# Substitutions in an antibody Fv directed at HypA/HybF

The starting Fv covered one face of a helix, a neighbouring strand and the acidic C-terminal tail of its target, the hydrogenase nickel incorporation protein HypA/HybF from Bacillales.

Target sequence: MHEVSLIYEVLVHVEQASRQEGMDKVTTIKLTIGNQMMVMPEALQFAFDTLRKEPAAEAELKWEIVEGNDFYIDYIEGEEASD

Starting Fv: VH: QVQLQQSDAELVKPGASVKISCKASGYIYIILPMHWVKQKPEQGLEWIGYIRPHRDEIKYNEKFKGKATLTADKSSSTAYMQLNSLTSEDSAVYFCKMGSVIYWGQGTTLTVSS VL: DIVMTQSQKFMSTSLGNRVSVTCKASQNVRKKLAWFQQKPGQSPKTLIYSASNRASGVPDRFTGSGSGTDFTLTINNVQSEDLAEYFCQQFRSSSLTFGGGTKLEIK

Predicted complex (target, then binder):
């Protein structure tokens, strides 16, 4: 439940950023997650696998756990569609 | 939604250096490359360069190589631009801009005066 | 270097009218073009991204059109708060470039 809500927000932000930056396909999403967020990595990955869709349907999810309560998307990588 | 907060206006003498900061903040946000833009009064916008922290990637407009130095501190979500060997031609408002299109800082006015 | 040209530096109109601000790119930028509004003493505000997508909170009387090299920002039903300068910007290249701006006046 907690991880599902977090991944939903991540995917909303990724979709918005991909449109704004002109990416058709997101290939990588990297998160920074504070250890006080009480996130279970396996549940996070499961939520991502369940909810992912275009443009991030085939994206790799990566993360790093740090001290504190921070949660943000470090970066995304992606591709513009070939002509 | 991200907010970009730039450091305060600066009044400096010719020949000095200045370091302008741009701090990103918000509830669940995405970090995109940080661009820097110069605007002189009654003149257009001029791209200085960008920094992409996760790849340690920096690109400069050729006109600003040697003038500007871009750095970032990932732990504080802050980007910096240092301007060296200041002259009156460097007097302008400087904006940070996260990503290609949407997020603008409020601007930092630099005045270089004898 | 991709040169962005706004051939009209000044435009005048009356309240309620329709105006079109044009922007020409020296190279094909596909749809990777944005439009900004800037009022005196303020930072630029994004109106349109990717040629035709309105940014959040932008009234629907602002529309963008075009692709490739020729782009238009159209302001319908001009309001007094639309008194500003309008810039285009390409982001096809990571080296961003901007149009010279078009100042809109209301007579």
């Amino acid at each position: 439940m907690h991880e599902v809500s977090l991944i939903y927000e991540v995917l909303v932000h990724v979709e918005q950023a991909s449109r704004q930056e002109g990416m058709d396909k997101v290939t990588t999403i990297k998160l920074t997650i504070g250890n006080q967020m009480m996130v279970m990595p396996e549940a996070l990955q499961f939520a991502f696998d369940t909810l992912r869709k275009e443009p991030a349907a085939e994206a790799e999810l990566k993360w790093e756990i740090v001290e504190g309560n921070d949660f943000y998307i470090d970066y995304i990588e992606g591709e513009e569609a070939s002509d | 939604q991200v907010q970009l907060q730039q450091s305060d206006a600066e009044l400096v003498k010719p020949g000095a250096s200045v370091k302008i900061s741009c701090k990103a903040s918000g509830y669940i946000y995405i970090i995109l490359p940080m661009h820097w833009v110069k605007q002189k009064p009654e003149q257009g916008l001029e791209w200085i360069g960008y920094i992409r922290p996760h790849r340690d990637e920096i690109k400069y407009n050729e006109k600003f190589k040697g003038k500007a130095t871009l750095t970032a501190d990932k732990s504080s979500s802050t980007a910096y631009m240092q301007l060296n060997s200041l002259t009156s031609e460097d007097s302008a408002v400087y904006f940070c801009k996260m990503g290609s299109v949407i997020y603008w800082g409020q601007g930092t006015t630099l005045t270089v005066s004898s | 270097d991709i040169v962005m040209t706004q051939s009209q530096k000044f435009m005048s109109t009356s309240l309620g009218n329709r105006v079109s601000v044009t922007c020409k790119a020296s190279q094909n930028v596909r749809k990777k073009l944005a439009w900004f509004q800037q009022k005196p003493g303020q930072s630029p505000k994004t109106l349109i991204y990717s040629a035709s997508n309105r940014a959040s909170g932008v009234p629907d009387r602002f529309t963008g059109s075009g692709s490739g090299t020729d782009f238009t920002l159209t302001i319908n039903n001009v309001q007094s708060e639309d008194l500003a300068e309008y810039f285009c910007q390409q982001f096809r290249s990571s080296s961003l470039t901007f149009g010279g701006g078009t100042k809109l006046e209301i007579k």

H: and L: mark the binder's heavy and light chains, and unprefixed residues belong to the target. Numbering is sequential along each chain. Every structure and every effect of a substitution was inferred by computation, not measured. Each variant was made from the best design at that point, the incumbent.

## Variant 1: H:Y29E and L:F91L

H:Tyr29 in CDR-H1 shared a backbone hydrogen bond with Ile73, and L:Phe91 in CDR-L3 rested against Glu21. The predicted affinity conferred by the pair trailed far behind that of the starting Fv.

No reliable bound arrangement emerged. An added carboxylate may have suited this acidic surface poorly, but neither substitution could be blamed alone.

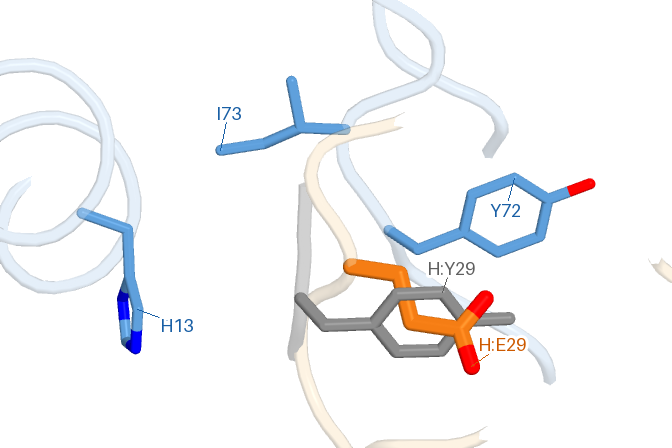
H:Y29E near His13, Tyr72 and Ile73, with the old side chain gray, the new one orange and target residues blue. Here and below, any dashes link polar atoms that lie close in one sampled model; the text follows the consensus of the predictions, so the two can differ.

## Variant 2: H:I31S and L:R30K

H:Ile31 in CDR-H1 lay against Tyr72 and Asp74 and paired its backbone with Ile73, while L:Arg30 in CDR-L1 formed salt bridges with Glu80 and Asp83. This variant was expected to bind less tightly than the incumbent.

Serine lost the Tyr72 contact, and lysine bridged only Asp83. Reduced packing, the missing salt bridge or both could have been responsible.

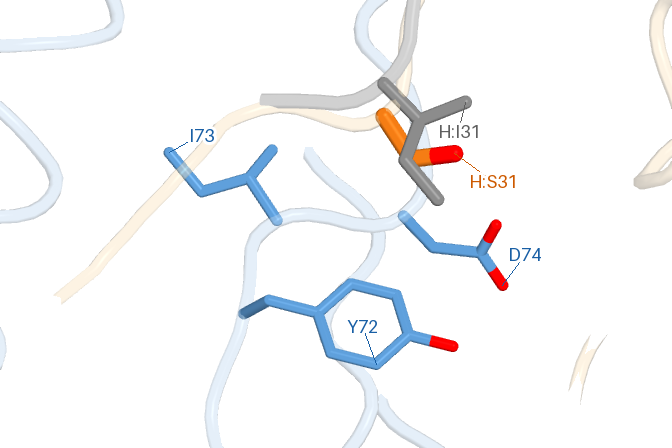
H:I31S beside Tyr72, Ile73 and Asp74.

## Variant 3: H:I31A and H:R52K

H:Ile31, lying over Tyr72 and Asp74, was replaced along with H:Arg52 in CDR-H2, which had no lasting target contact. The variant bound better in the prediction and became the incumbent.

Alanine retained only the backbone bond to Ile73, and lysine found no steady partner. H:His54 gained contact with Tyr72, so the smaller side chain may have made room for it, although the two substitutions were not separated.

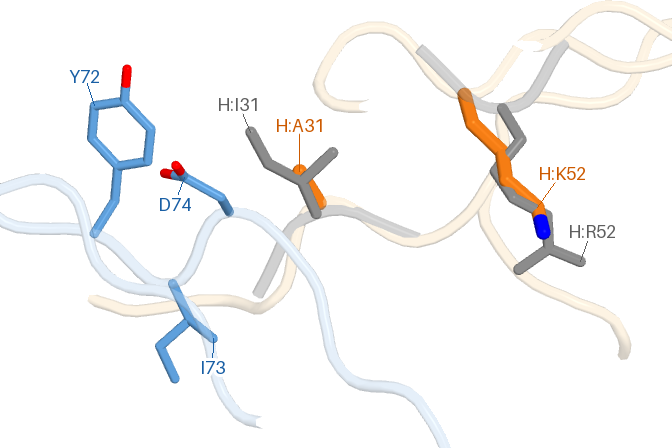
H:I31A and H:R52K with Tyr72, Ile73 and Asp74.

## Variant 4: H:Y29F

In the incumbent, H:Tyr29 only grazed Ile73. The computed verdict on removing its hydroxyl was a probable impairment.

Phenylalanine made a backbone bond with Ile73, but H:Ile30 lost Val14, and H:His54 traded Tyr72 and Asp74 for Tyr75. These neighbouring losses may have outweighed the bond.

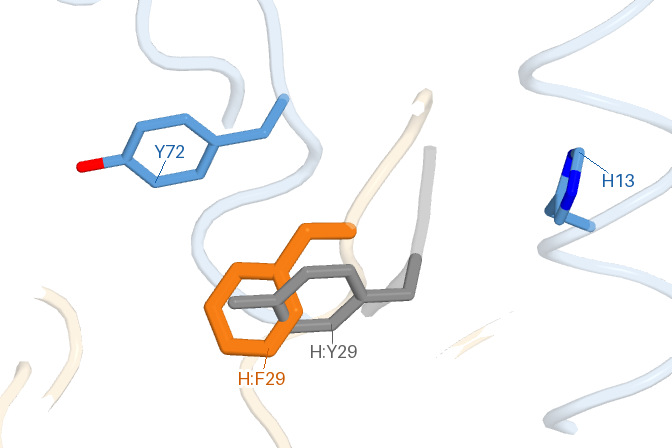
H:Y29F near His13 and Tyr72.

## Variant 5: H:G99S

H:Gly99 in CDR-H3 made only glancing contact with Glu21. With serine there, predicted binding deteriorated sharply relative to the incumbent.

Serine hydrogen-bonded to Glu21, yet H:His54 again left Tyr72 and Asp74, and H:Arg55 left Tyr75. Glycine's small size or backbone freedom may have mattered for seating the heavy chain.

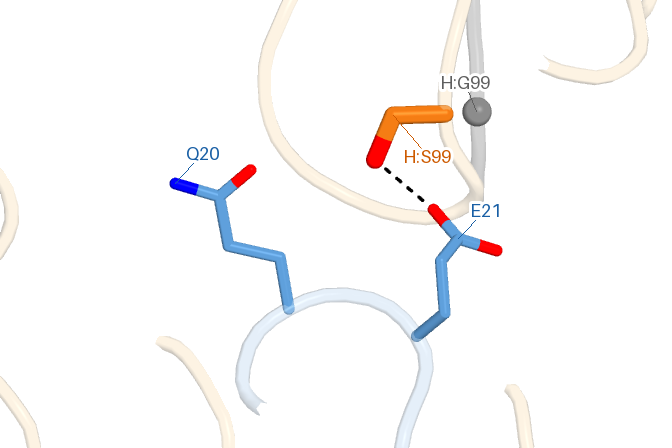
H:G99S beside Gln20 and Glu21.

## Variant 6: L:R30G and L:K32Y

In CDR-L1, L:Arg30 bridged Glu80 and Asp83 and bonded to the Ala81 backbone, while L:Lys32 bridged Glu80 and bonded to the Gly22 backbone. Had the binder taken on both substitutions, the expected result would have been a large loss of binding.

Glycine made no steady contact, and tyrosine merely leaned on Gly22. Stripping positive charge from beside the acidic tail was the likely cause.

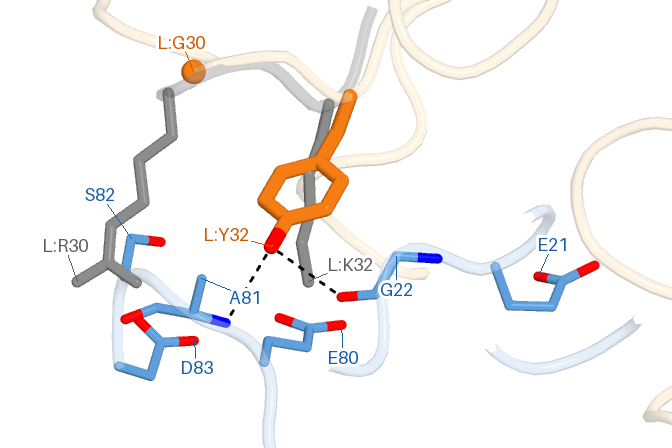
L:R30G and L:K32Y with Gly22, Glu80, Ala81 and Asp83.

## Variant 7: H:A31I and H:V101S

H:Ala31 held a backbone bond to Ile73, and H:Val101 in CDR-H3 sat against Gln20. The modelled affinity conferred by these substitutions trailed that of the incumbent.

The restored isoleucine covered Tyr72 and Asp74 while H:His54 lost both, consistent with competition for one patch. Serine exchanged packing for a hydrogen bond to the Gln20 backbone, which may also have contributed.

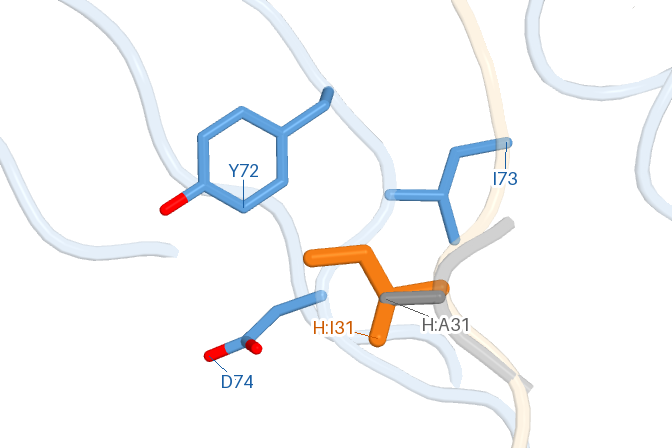
H:A31I beside Tyr72, Ile73 and Asp74.

## Variant 8: H:I30L and L:F91I

H:Ile30 in CDR-H1 sat between helix and strand, touching Val14, Ile73, Tyr75 and Ile76, and L:Phe91 touched Glu21. The variant was expected to hold the target less tightly than the incumbent.

Leucine reached only Ala17 and Ile73, and L:Ile91 just brushed Gln20 and Glu21. H:Ile28 and H:Ala31 each lost a backbone hydrogen bond. Altered branching may have shifted CDR-H1, though the lost aromatic ring could also have mattered.

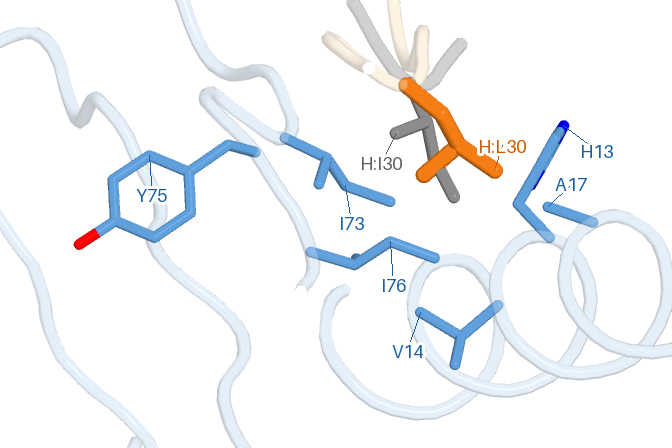
H:I30L among Val14, Ala17, Ile73, Tyr75 and Ile76.

## Variant 9: H:S100T and L:R30K

H:Ser100 in CDR-H3 hydrogen-bonded to Glu21 through both backbone and side chain, and L:Arg30 engaged Glu80, Ala81 and Asp83. As modelled, the variant bound worse than the incumbent.

Threonine preserved both bonds, whereas lysine scarcely reached the tail and formed no salt bridge. That suggested, without isolating it, a benefit from arginine's broad guanidinium group, which can span two carboxylates.

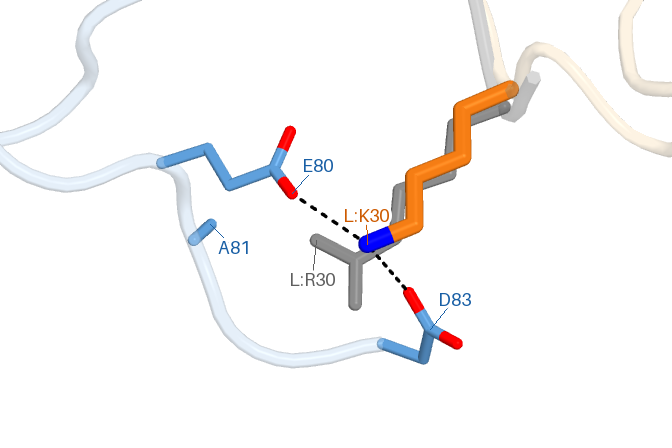
L:R30K near Glu80, Ala81 and Asp83.

## Variant 10: H:I28F

H:Ile28 in CDR-H1 contacted Glu9, His13, Phe71 and Ile73, and its backbone bonded to His13. The computed verdict on phenylalanine was a probable improvement, and this variant became the incumbent.

The ring gained Val10 in place of Phe71, and H:Ile30 picked up His13. Fuller hydrophobic packing against the helix apparently outweighed the loss of the backbone bond between H:Ala31 and Ile73.

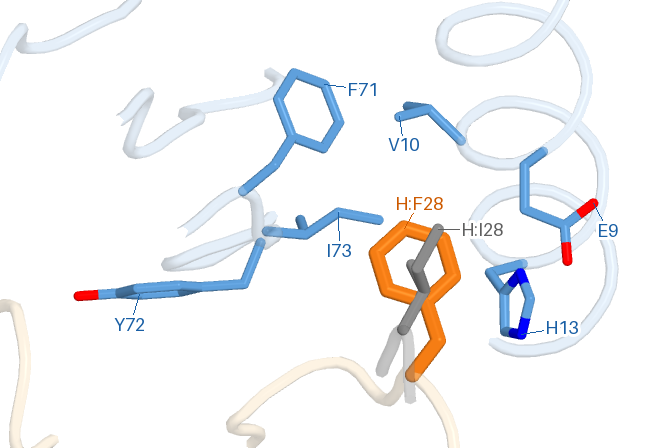
H:I28F among Glu9, Val10, His13, Phe71 and Ile73.

## Variant 11: H:Y29R and H:L32Q

Within CDR-H1, H:Tyr29 lightly touched Ile73 and H:Leu32 rested on Glu21. Relative to the incumbent, predicted binding improved greatly, and both substitutions were carried forward.

Arginine formed a salt bridge with Asp70, lay against Tyr72 and paired its backbone with Ile73. Glutamine touched Tyr75 and paired its backbone with Asp74. H:Tyr27 newly engaged Asn69, Asp70 and Phe71, while some contacts with His13 and Val14 disappeared. Together, the substitutions seemed to align the loop along a longer stretch of the target strand.

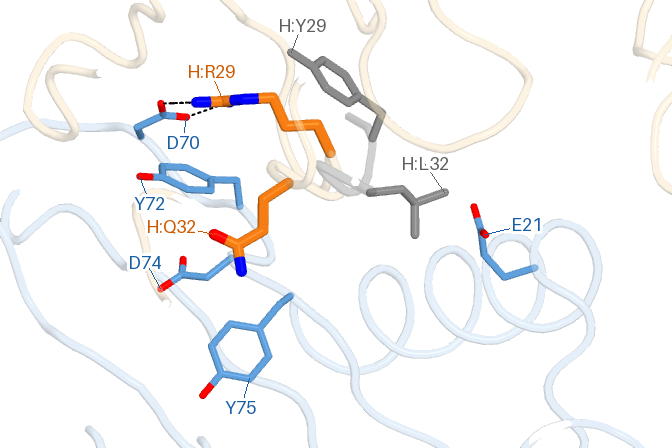
H:Y29R and H:L32Q with Glu21, Asp70, Tyr72, Asp74 and Tyr75.

## Variant 12: H:R29K and H:H54R

H:Arg29 engaged Asp70, Tyr72 and Ile73, while H:His54 in CDR-H2 hydrogen-bonded to Tyr72 and Asp74 and touched Tyr75. Had the binder adopted this pair, the predicted result would have been a severe loss of binding.

Lysine kept only the Ile73 backbone bond, and H:Tyr27 lost its contacts. H:Arg54 bridged Asp74 and held Tyr72 but left Tyr75. Positive charge alone seemed insufficient, with side-chain shape probably mattering at one or both sites.

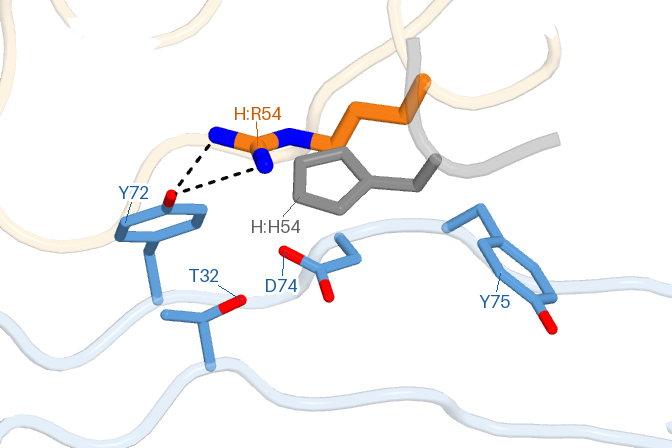
H:H54R near Thr32, Tyr72, Asp74 and Tyr75.

## Variant 13: H:Y27I

H:Tyr27 in CDR-H1 hydrogen-bonded to the Asn69 backbone and lay against Asp70 and Phe71. The computed affinity conferred by isoleucine fell far short of the incumbent's.

Only the Phe71 contact survived at this position. A shorter, nonpolar side chain presumably could replace neither the ring's reach nor its hydroxyl.

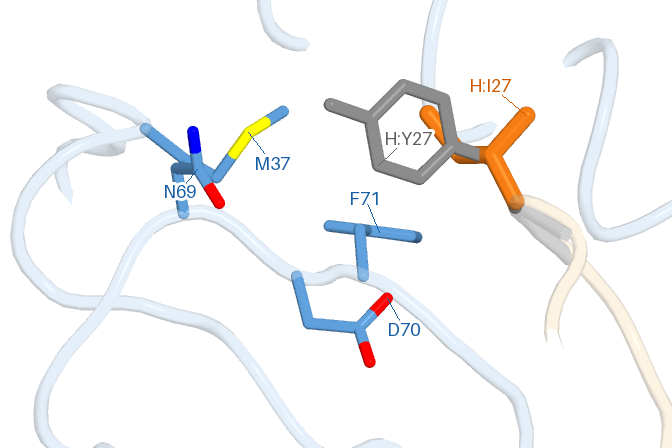
H:Y27I beside Asn69, Asp70 and Phe71.

## Variant 14: H:Q32K and H:S100Y

H:Gln32 paired with the Asp74 backbone and touched Tyr75, and H:Ser100 hydrogen-bonded to Glu21. The variant was expected to bind far less tightly than the incumbent.

Lysine left the strand for a salt bridge with Glu21, which tyrosine only skimmed. H:His54 lost Tyr72, and H:Lys74 bridged the target's Asp74 but approached the like charge of the target's Lys30. The new salt bridges apparently could not compensate for the hydrogen bonds lost at both sites.

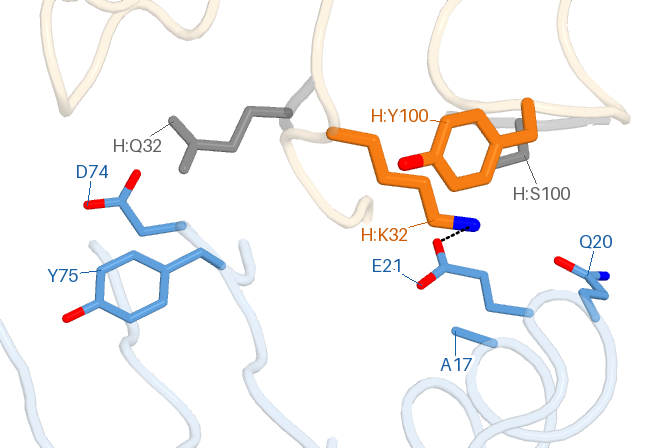
H:Q32K and H:S100Y with Gln20, Glu21, Asp74 and Tyr75.

## Variant 15: H:H54Q and L:Y49M

H:His54 contacted Tyr72, Asp74 and Tyr75, while the framework residue L:Tyr49 hydrogen-bonded to Arg19 and touched Gln20. In the prediction, this variant bound much worse than the incumbent.

Glutamine bonded to the target's Lys30 instead of Tyr72 and Asp74, and methionine kept only Gln20. The salt bridge from H:Arg29 to Asp70 also vanished. Losing the hydrogen bonds of either polar ring could have explained the decline.

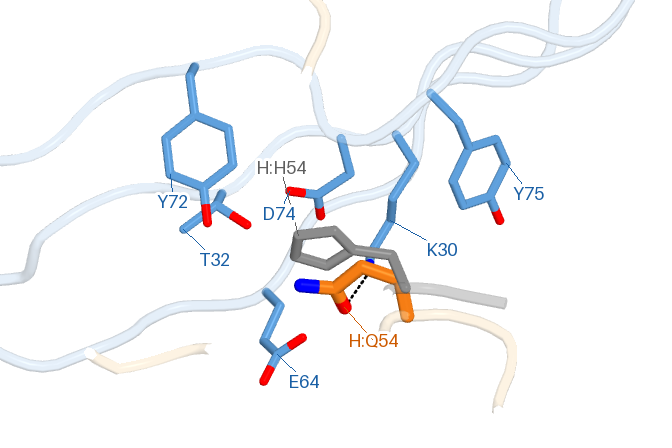
H:H54Q among the target's Lys30, Tyr72, Asp74 and Tyr75.

## Variant 16: H:A31R

In the incumbent, H:Ala31 touched Tyr72 and shared a backbone bond with Ile73. The computed verdict on arginine was a probable impairment, and a large one.

Arginine added a hydrogen bond to Tyr72, plus a salt bridge and a backbone bond to Asp74. However, H:Tyr27 lost Asn69 and Asp70, and H:Phe28 lost Leu6. Accommodating the bulky side chain may have loosened the start of the loop.

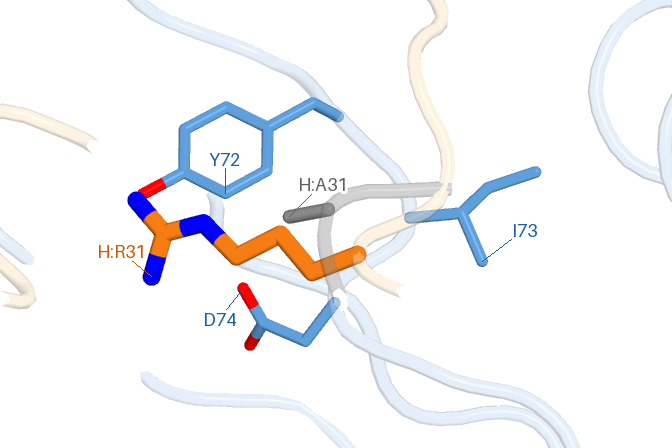
H:A31R beside Tyr72, Ile73 and Asp74.

## The design with H:I28F, H:Y29R, H:I31A, H:L32Q and H:R52K

Variant 11, which inherited the substitutions of variants 3 and 10, was the best overall. It was predicted to bind far better than the starting Fv, through a confidently modelled interface.

Final Fv: VH: QVQLQQSDAELVKPGASVKISCKASGYFRIAQPMHWVKQKPEQGLEWIGYIKPHRDEIKYNEKFKGKATLTADKSSSTAYMQLNSLTSEDSAVYFCKMGSVIYWGQGTTLTVSS VL: DIVMTQSQKFMSTSLGNRVSVTCKASQNVRKKLAWFQQKPGQSPKTLIYSASNRASGVPDRFTGSGSGTDFTLTINNVQSEDLAEYFCQQFRSSSLTFGGGTKLEIK

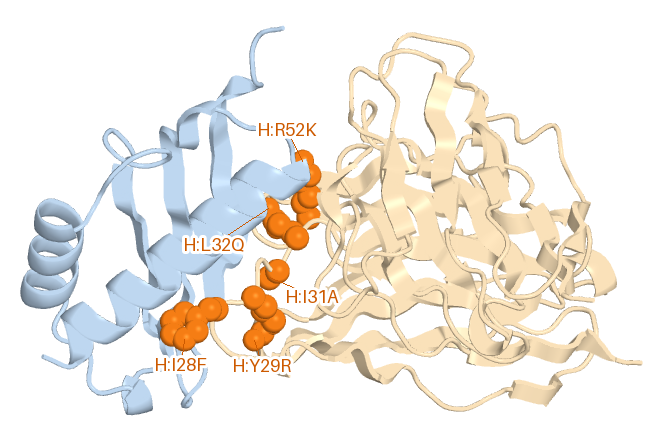
The final complex, with the target pale blue, the binder pale orange and side chains that differ from the start as orange spheres.

## What the predictions favored

The predictions favored a CDR-H1 whose backbone paired with the target strand from Phe71 to Asp74. Single substitutions supported tyrosine at H:27 for reaching Asn69, phenylalanine at H:28 for packing against the helix, and small alanine over arginine at H:31. Paired substitutions, less conclusively, supported arginine at H:29 beside Asp70, isoleucine at H:30 between helix and strand, glutamine at H:32 against Tyr75, and histidine at H:54 bonding to Tyr72 and Asp74.

At the helix end, glycine was preferred to serine at H:99. The best design also kept a hydrogen-bonding serine at H:100, valine at H:101 and aromatic rings at L:49 and L:91. It met the acidic tail with L:Arg30, L:Lys32 and the never-varied L:Arg92.

Predicted binding fell in variants that removed positive charge from CDR-L1, swapped a salt-bridging arginine for lysine, placed an acid at H:29 or put bulk back at H:31. A new hydrogen bond or salt bridge was often not enough when it came with lost contacts along the strand.